The starting design was a 94-residue minibinder directed at a Pseudoalteromonas protein, the antitoxin Xre/MbcA/ParS-like toxin-binding domain-containing protein.

Target sequence: MNVLQRAENRFDFLSIVSEEKVTKSSDPLSEIDFIHNGVTKAGVLALAETLHWDKKLIAENLDITVHFLMRNKSKRLNKHLSENVLDIARLAQFGVEYFDNIDSFNYWLDNPSIELNGDSPRNYMNSILGRLLIKQTVNKLRYGYTV

Starting binder sequence: MSREEILKFGRAIDYKLKLNYLLREYIKKNKGNPEAVKKMDKVVDLLLQAQTKKPGELDKKVVKEAIKELKEALKEFPDEEIKKYLELFEEAVQ

A model of the two together, with the target as the first chain:
């Protein structure tokens, strides 16, 4: 069960979550069209499985309940939640590029970071501004680091 | 479980992952030197093995091995930025 370790460039999280309707290379207009349809709950669960996030964790990252997520898995999420799901998929695509693999991305998310004053980056996954902060933190680590 | 200890561990994690990134970039730039690639790739593997599934933990035995192997690799294949982050990482894990 090591298929996800050190699998650089192997995963397209946007394709996984959208059931192949959009990809990491899709233009913004294609994504807007997809968002009008909405992400299915099944797509969310496929993304979570790929990232090794259990149902509780993905629900927390989206600020929804597990009960909501597990009901009617073919049902599409509203536009707001669909945008948040795609944002998480994009953040994962970005993070795995820097961290080399899914396990290292999760490891960083779940441990203290000096750039976040000892907070776990996972704590910021459930908001748009929090995900922007995570991305900015990864960029600081990638291009420069100050103590 | 002091704040200073939390921050020190956070530095260790951030520096370990920065080292992994720098080593992978070194490997890309030095494809024409198989011996350098082999030594640095061994360190990449050790840094990955040092991760555990338990938050707040690095495998100390594997960390010591990774530091030793990277110091040996840097004697033969110097890199100033990798050396800088090795020193920062080593300090953070002491």
């Amino acid at each position: 069960m090591n298929v996800l370790q050190r699998a650089e460039n192997r995963f397209d999280f946007l394709s996984i979550v959208s059931e192949e309707k959009v990809t990491k290379s899709s233009d913004p207009l294609s994504e807007i069209d997809f968002i009008h349809n909405g992400v299915t709950k099944a797509g969310v669960l496929a993304l979570a499985e790929t990232l090794h996030w259990d149902k509780k964790l993905i629900a927390e990252n989206l600020d929804i309940t597990v009960h909501f997520l597990m009901r009617n898995k073919s049902k599409r999420l509203n536009k707001h939640l669909s945008e948040n799901v795609l944002d998480i998929a994009r953040l994962a695509q970005f993070g795995v590029e820097y961290f080399d693999n899914i396990d290292s991305f999760n490891y960083w998310l779940d441990n203290p970071s000096i750039e976040l004053n000892g907070d776990s980056p996972r704590n910021y996954m459930n908001s748009i501004l929090g995900r922007l902060l995570i991305k900015q933190t990864v960029n600081k680590l990638r291009y420069g680091y100050t103590v | 479980m002091s704040r200073e200890e939390i921050l020190k561990f956070g530095r260790a994690i951030d520096y370990k992952l920065k080292l992994n990134y720098l080593l992978r970039e070194y490997i890309k730039k030095n494809k024409g030197n198989p011996e350098a690639v082999k030594k640095m790739d061994k360190v990449v593997d050790l840094l990955l093995q040092a991760q555990t599934k338990k938050p707040g933990e690095l495998d100390k035995k594997v960390v010591k091995e990774a530091i030793k192997e990277l110091k040996e690799a840097l004697k033969e294949f110097p890199d100033e930025e990798i050396k800088k982050y090795l020193e920062l990482f080593e300090e953070a894990v002491q």

Every structure and every effect on binding described here was computed, and none was measured.

The binder laid its first helix across the target. Near the start of that helix, R3, I6, L7, F9 and R11 met the target loop running from N111 to G118. In the middle, I13, D14 and L17 faced a patch containing the target's aromatic F99, Y107 and W108. Farther along, K18 and Y21 reached target R142, and R24 paired with target D100. The second helix supplied a salt bridge from D41 to target R6, and the binder loop after it rested against target S104, Y107 and N111.

Each variant was made from the template, meaning the best design so far, and compared with it. Substitutions always refer to the binder.

## Variant 1: R24K/P55T

R24K/P55T was predicted to bind much more weakly than the starting design. Binder R24 had formed a salt bridge with target D100 and a hydrogen bond to the backbone of target Y98, whereas binder P55 only grazed the surface. The variant could not be placed reliably. Lysine keeps the charge but lacks arginine's reach and broad hydrogen-bonding group, which may have mattered, though losing proline could also have loosened the binder loop.

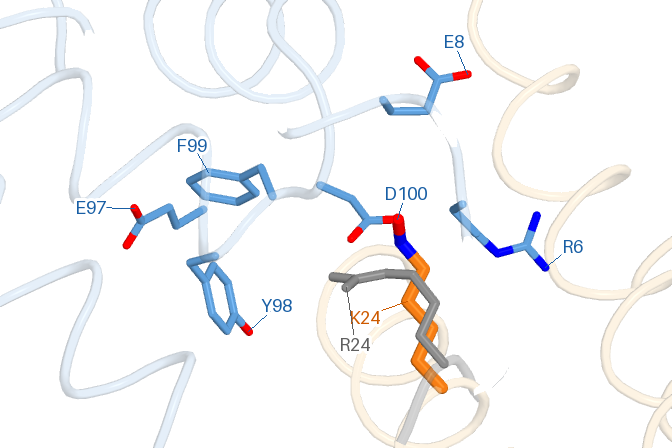
R24K near target Y98 and D100, with the old side chain in gray, the new one in orange and target residues in blue. Each close-up shows one of several predicted models, with close polar atoms joined by dashes; the description keeps to bonds found in a majority of the models.

## Variant 2: Q51R

Predicted binding was weaker with Q51R. Like glutamine, arginine at this loop position hydrogen-bonded to target S104 and lay against target Y107. However, binder E57 lost its backbone hydrogen bond to that tyrosine, and binder L58 lost contact with it too. The longer, charged side chain may have been accommodated at the expense of the rest of the loop.

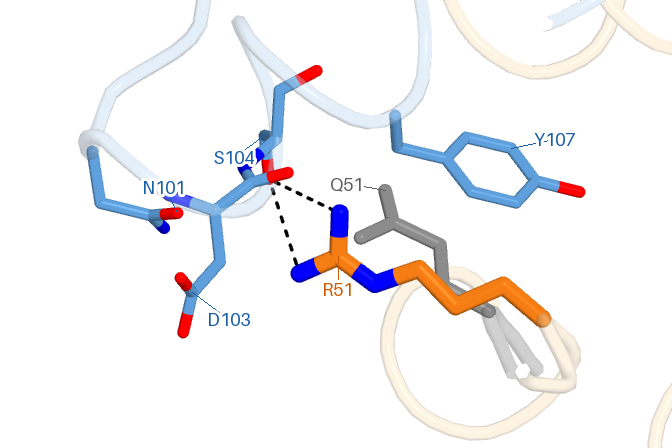
Q51R beside target S104 and Y107.

## Variant 3: I13T/K18M

The calculation strongly disfavored I13T/K18M. In the template's first helix, I13 had rested against target Y107 and N111, while K18 hydrogen-bonded to the backbone of target L141 and R142. No dependable arrangement emerged for the variant. Threonine offers less nonpolar surface and methionine lacks lysine's amino group, so either substitution could have contributed.

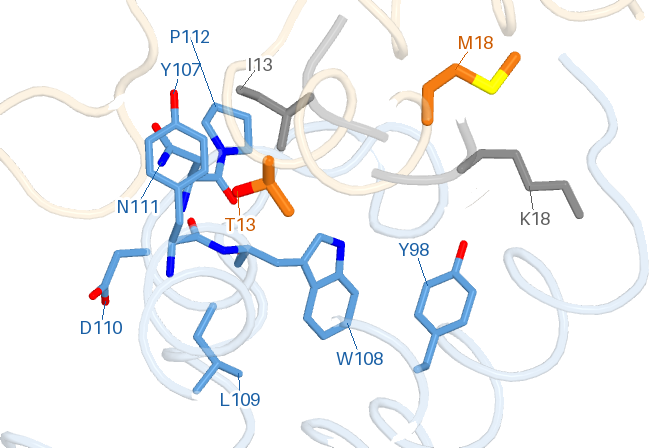
I13T and K18M laid onto the template's pose, near target Y98, Y107, W108 and N111.

## Variant 4: D14V/Q51N

D14V/Q51N was expected to reduce affinity greatly. Binder D14 had hydrogen-bonded to target W108, S113 and the backbone of I114, which a valine side chain cannot do. Asparagine also shortened the binder side chain that had reached target S104. The variant's position was uncertain, so the loss of these polar contacts remained only a plausible explanation.

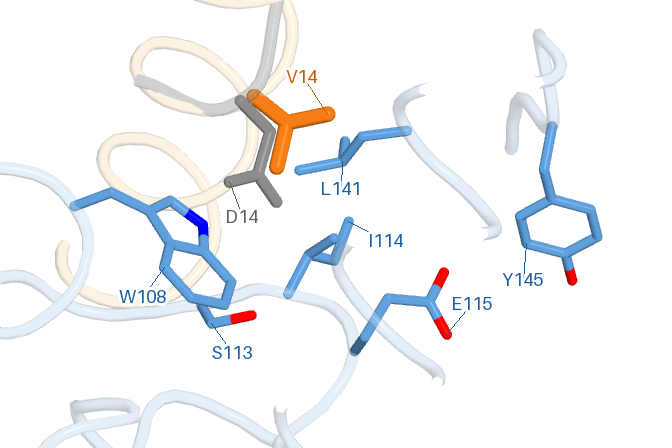
D14V among target W108, S113, I114 and L141.

## Variant 5: Y15N/Q51Y

With Y15N/Q51Y, predicted binding was much weaker. Binder Y15, on the first helix, had touched target V147, but the smaller asparagine found no lasting partner. Tyrosine at binder position 51 still lay against target S104 and Y107, without glutamine's hydrogen bond to the serine. These losses apparently outweighed added packing between binder R3 and target N117.

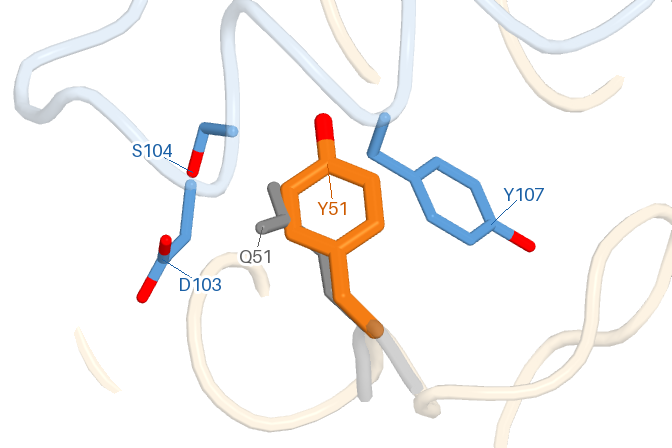
Q51Y beside target D103, S104 and Y107.

## Variant 6: I6Y/K18Y

I6Y/K18Y was predicted to bind far more weakly. Binder I6 had fitted against target P112 and G118, where an aromatic ring may have been too bulky. At binder position 18, tyrosine replaced the flexible, charged side chain that had reached the target backbone. The modelled complex was too uncertain to show which mattered more.

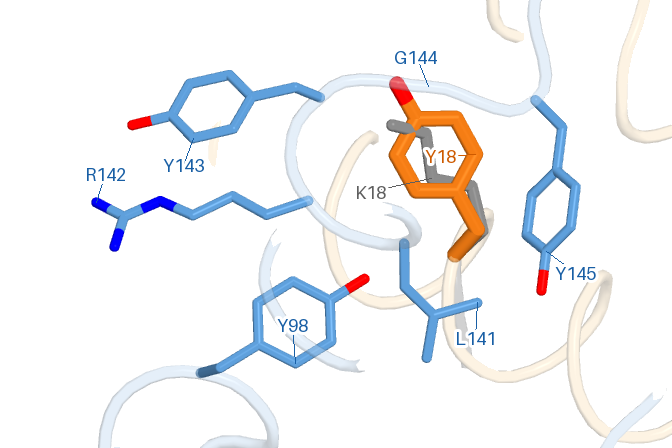
K18Y near target Y98, L141 and R142.

## Variant 7: I13W/V44E

Predicted binding was sharply reduced by I13W/V44E. Tryptophan put a large ring system where isoleucine had met target Y107 and N111, and glutamate added charge at a second-helix position that had only brushed target R6. Crowding at binder position 13 was one possible cause, but there was no trustworthy structure in which to check it.

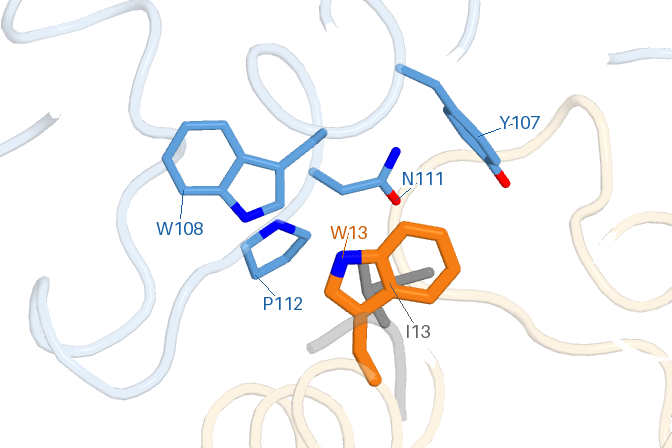
I13W near target Y107, W108, N111 and P112.

## Variant 8: L7V

The single substitution L7V was disfavored by the calculation. From the first helix, leucine had nestled against target I114 and N117, whereas valine only skimmed them. Both side chains are hydrophobic, so the loss probably came from valine's shorter reach toward the target loop.

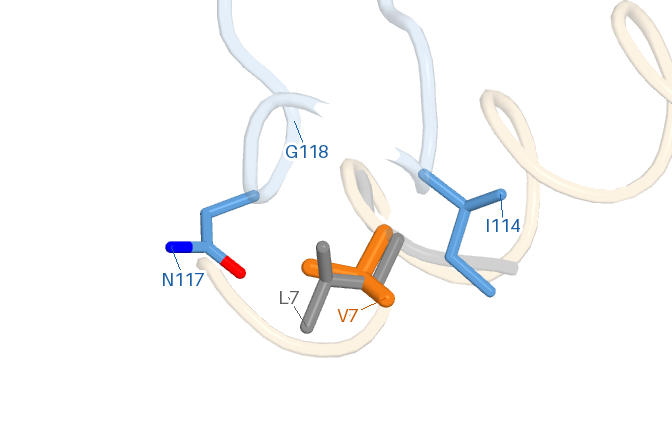
L7V facing target I114, N117 and G118.

## Variant 9: Y15M/R24Y

Y15M/R24Y was expected to reduce affinity. Binder M15 did not maintain the contact with target V147. Binder Y24 still touched target D100, but the salt bridge and the hydrogen bond to the backbone of target Y98 were gone. Binder K28 also came near target R10, bringing positive charges together. Any of these changes could have contributed.

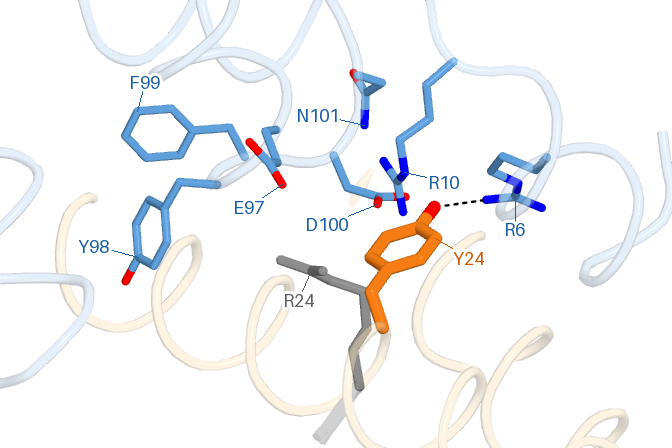
R24Y near target R10, Y98 and D100.

## Variant 10: K18L

K18L alone made predicted binding much weaker. Leucine's side chain cannot donate the hydrogen bonds that lysine had made to the backbone of target L141 and R142, and the binder no longer had a well-defined placement. Those target residues lay near the end of a helix, where exposed carbonyl oxygens generally suit a positive donor. The same loss could explain the variants containing K18M and K18Y.

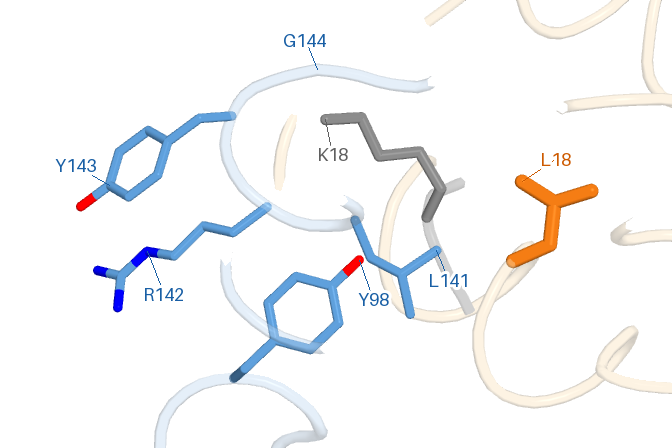
K18L laid onto the template's pose, beside target L141, R142 and Y143.

## Variant 11: G10H/D14Y

G10H/D14Y was heavily disfavored by the calculation. Binder G10 had sat just within reach of target P112, S113 and I114, and binder D14, a helical turn away, had hydrogen-bonded to the same loop. No reliable complex was obtained. The new rings may have crowded this close approach, in addition to the loss of the carboxylate.

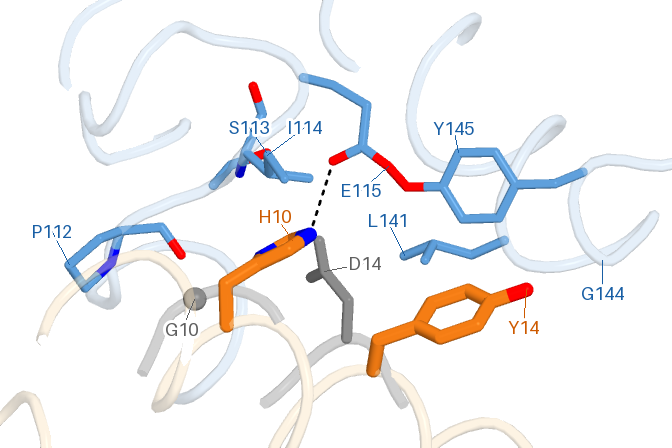
G10H and D14Y near target P112, S113, I114 and L141.

## Variant 12: L7W/D14L

Predicted binding was far weaker for L7W/D14L. Tryptophan enlarged the side chain facing target I114 and N117. Leucine roughly preserved aspartate's shape but could not accept hydrogen bonds from target W108, S113 or I114. The binding geometry was unresolved, though the outcome matched the other variants that removed the acid at binder position 14, each of which also carried a second substitution.

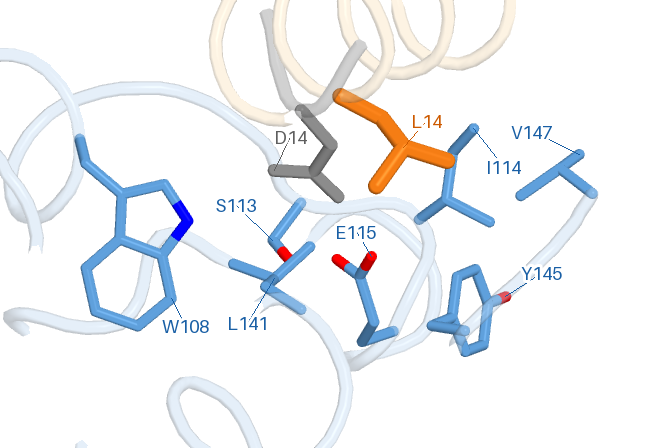
D14L among target W108, S113, I114 and L141.

## Variant 13: D41A/L48V

D41A/L48V was predicted to bind more weakly, so the starting design remained the template. Both substitutions trimmed the second helix. Alanine gave up the salt bridge to target R6, and valine retained only a glancing contact with target S104, where leucine had also brushed target R6 and N101. The salt bridge was the more obvious loss, but its effect was not isolated.

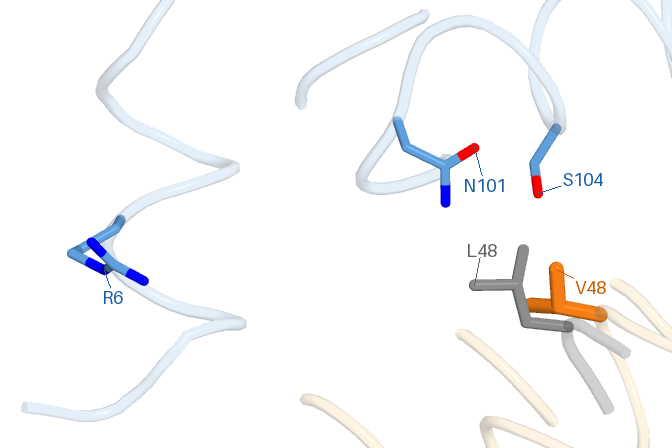
L48V near target R6, N101 and S104.

## Variant 14: D14E/G56L

D14E/G56L was predicted to bind more tightly and became the template. Glutamate preserved the hydrogen bonds to target W108, S113 and the backbone of I114, and its longer chain also pressed against the tryptophan. In the binder loop, L56 kept glycine's backbone hydrogen bond to target N111 and added contact with target P112. Each substitution thus added packing while retaining polar contacts, and either or both may have produced the gain.

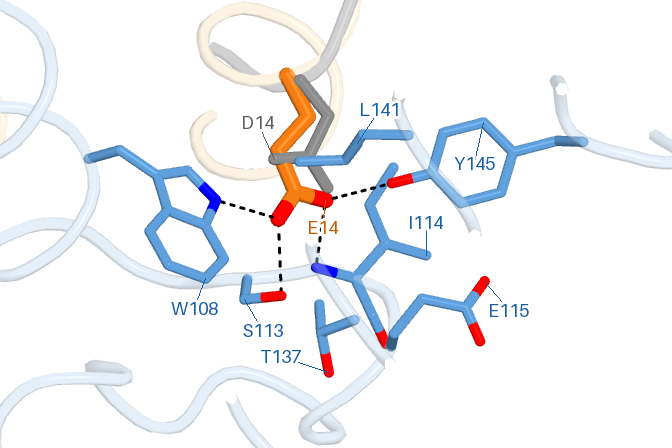
D14E among target W108, S113, I114 and L141.

## Variant 15: L17F/D41E

Predicted binding improved with L17F/D41E, and both substitutions were carried forward. Binder L17 had contacted target F99 and W108, and phenylalanine extended this to target S104 and Y107, suggesting that its ring filled the aromatic patch better. Binder D41 no longer had a stable partner in this template, whereas E41 reached target V3. Hydrogen bonds also appeared from the backbone of binder K18 to target Y98 and from binder R24 to the backbone of target E97. The gain could not be assigned to one substitution.

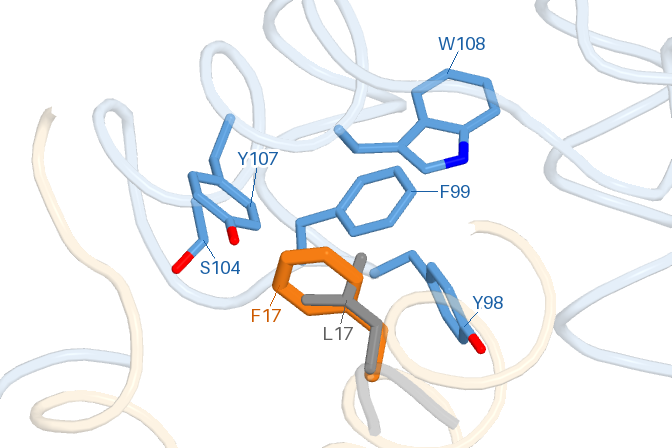
L17F among target F99, S104, Y107 and W108.

## Variant 16: G10A/E14D

The calculation disfavored G10A/E14D, and the template was kept. Alanine made fuller contact than glycine with the target loop from P112 to I114. Aspartate, however, touched only target L141 and lost glutamate's hydrogen bonds to target W108, S113 and I114. Because aspartate had made those bonds in the starting design, its length alone was an incomplete explanation. The new methyl group, or the binder's bulkier F17, may have held it out of reach.

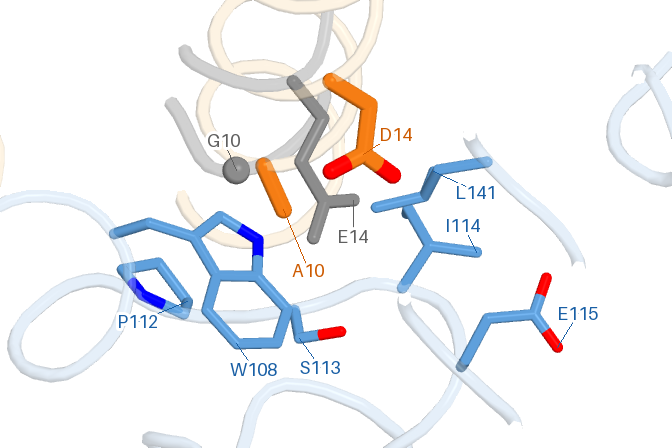
G10A and E14D near target W108, P112, S113, I114 and L141.

## Variant 17: K28L

K28L was expected to enhance affinity and was taken into the template. Lysine, near the end of the first helix, had lacked a consistent partner, while leucine settled against target L4. Binder K31 also came to touch that residue, and binder N20 gained packing and a hydrogen bond with target D100. The new hydrophobic pairing probably helped seat this end of the helix.

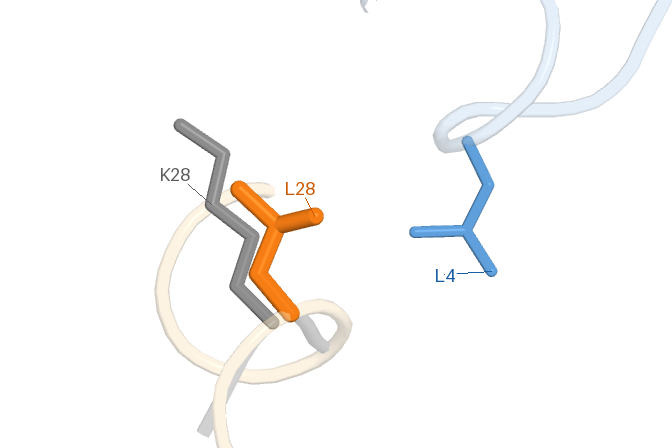
K28L beside target L4.

## Variant 18: E41D

Predicted binding was essentially unchanged by E41D, and the template retained E41. Glutamate had lain against target N2 and V3 and hydrogen-bonded to the valine's backbone. Aspartate lost the packing against the valine but kept the rest, suggesting that either acid could serve at this second-helix position.

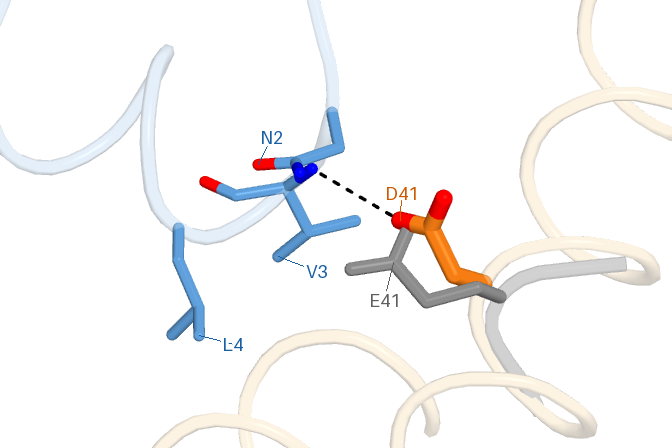
E41D near target N2, V3 and L4.

## The best design and what the target wanted

The best design carried D14E/L17F/K28L/D41E/G56L. It was predicted to bind much more tightly than the starting design, and its interface was modelled with confidence.

Final binder sequence: MSREEILKFGRAIEYKFKLNYLLREYILKNKGNPEAVKKMEKVVDLLLQAQTKKPLELDKKVVKEAIKELKEALKEFPDEEIKKYLELFEEAVQ

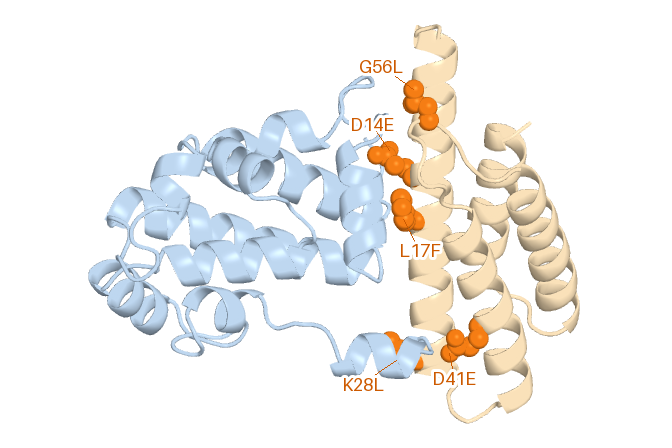
The whole final complex, with the target in pale blue, the binder in pale orange and the side chains that differ from the start as orange spheres.

The predictions favored an interface carried by the binder's first helix, with polar side chains at specific sites. Lysine at position 18, bonded to the backbone of target L141 and R142, had the clearest support. Position 14 suited an acid directed at target W108, S113 and I114, with glutamate in the best design, and position 24 suited arginine against target D100. The evidence at those latter positions came from paired substitutions.

Around these sites, the predictions favored hydrophobic side chains long enough to reach the target: leucine at binder position 7 against target I114, and leucine at position 28 against target L4. Binder F17 in the aromatic patch and L56 against target P112 each belonged to a favored pair. Glutamine was the preferred residue tried at binder position 51, beside target S104 and Y107, while position 41 accepted either acid.

The calculations argued against removing the charged groups at binder positions 14, 18 and 24, and against shortening L7. Variants with large rings at positions 6, 7, 10 or 13 also fared poorly, although always alongside another substitution. Overall, the predictions rewarded added packing when the central hydrogen bonds were preserved.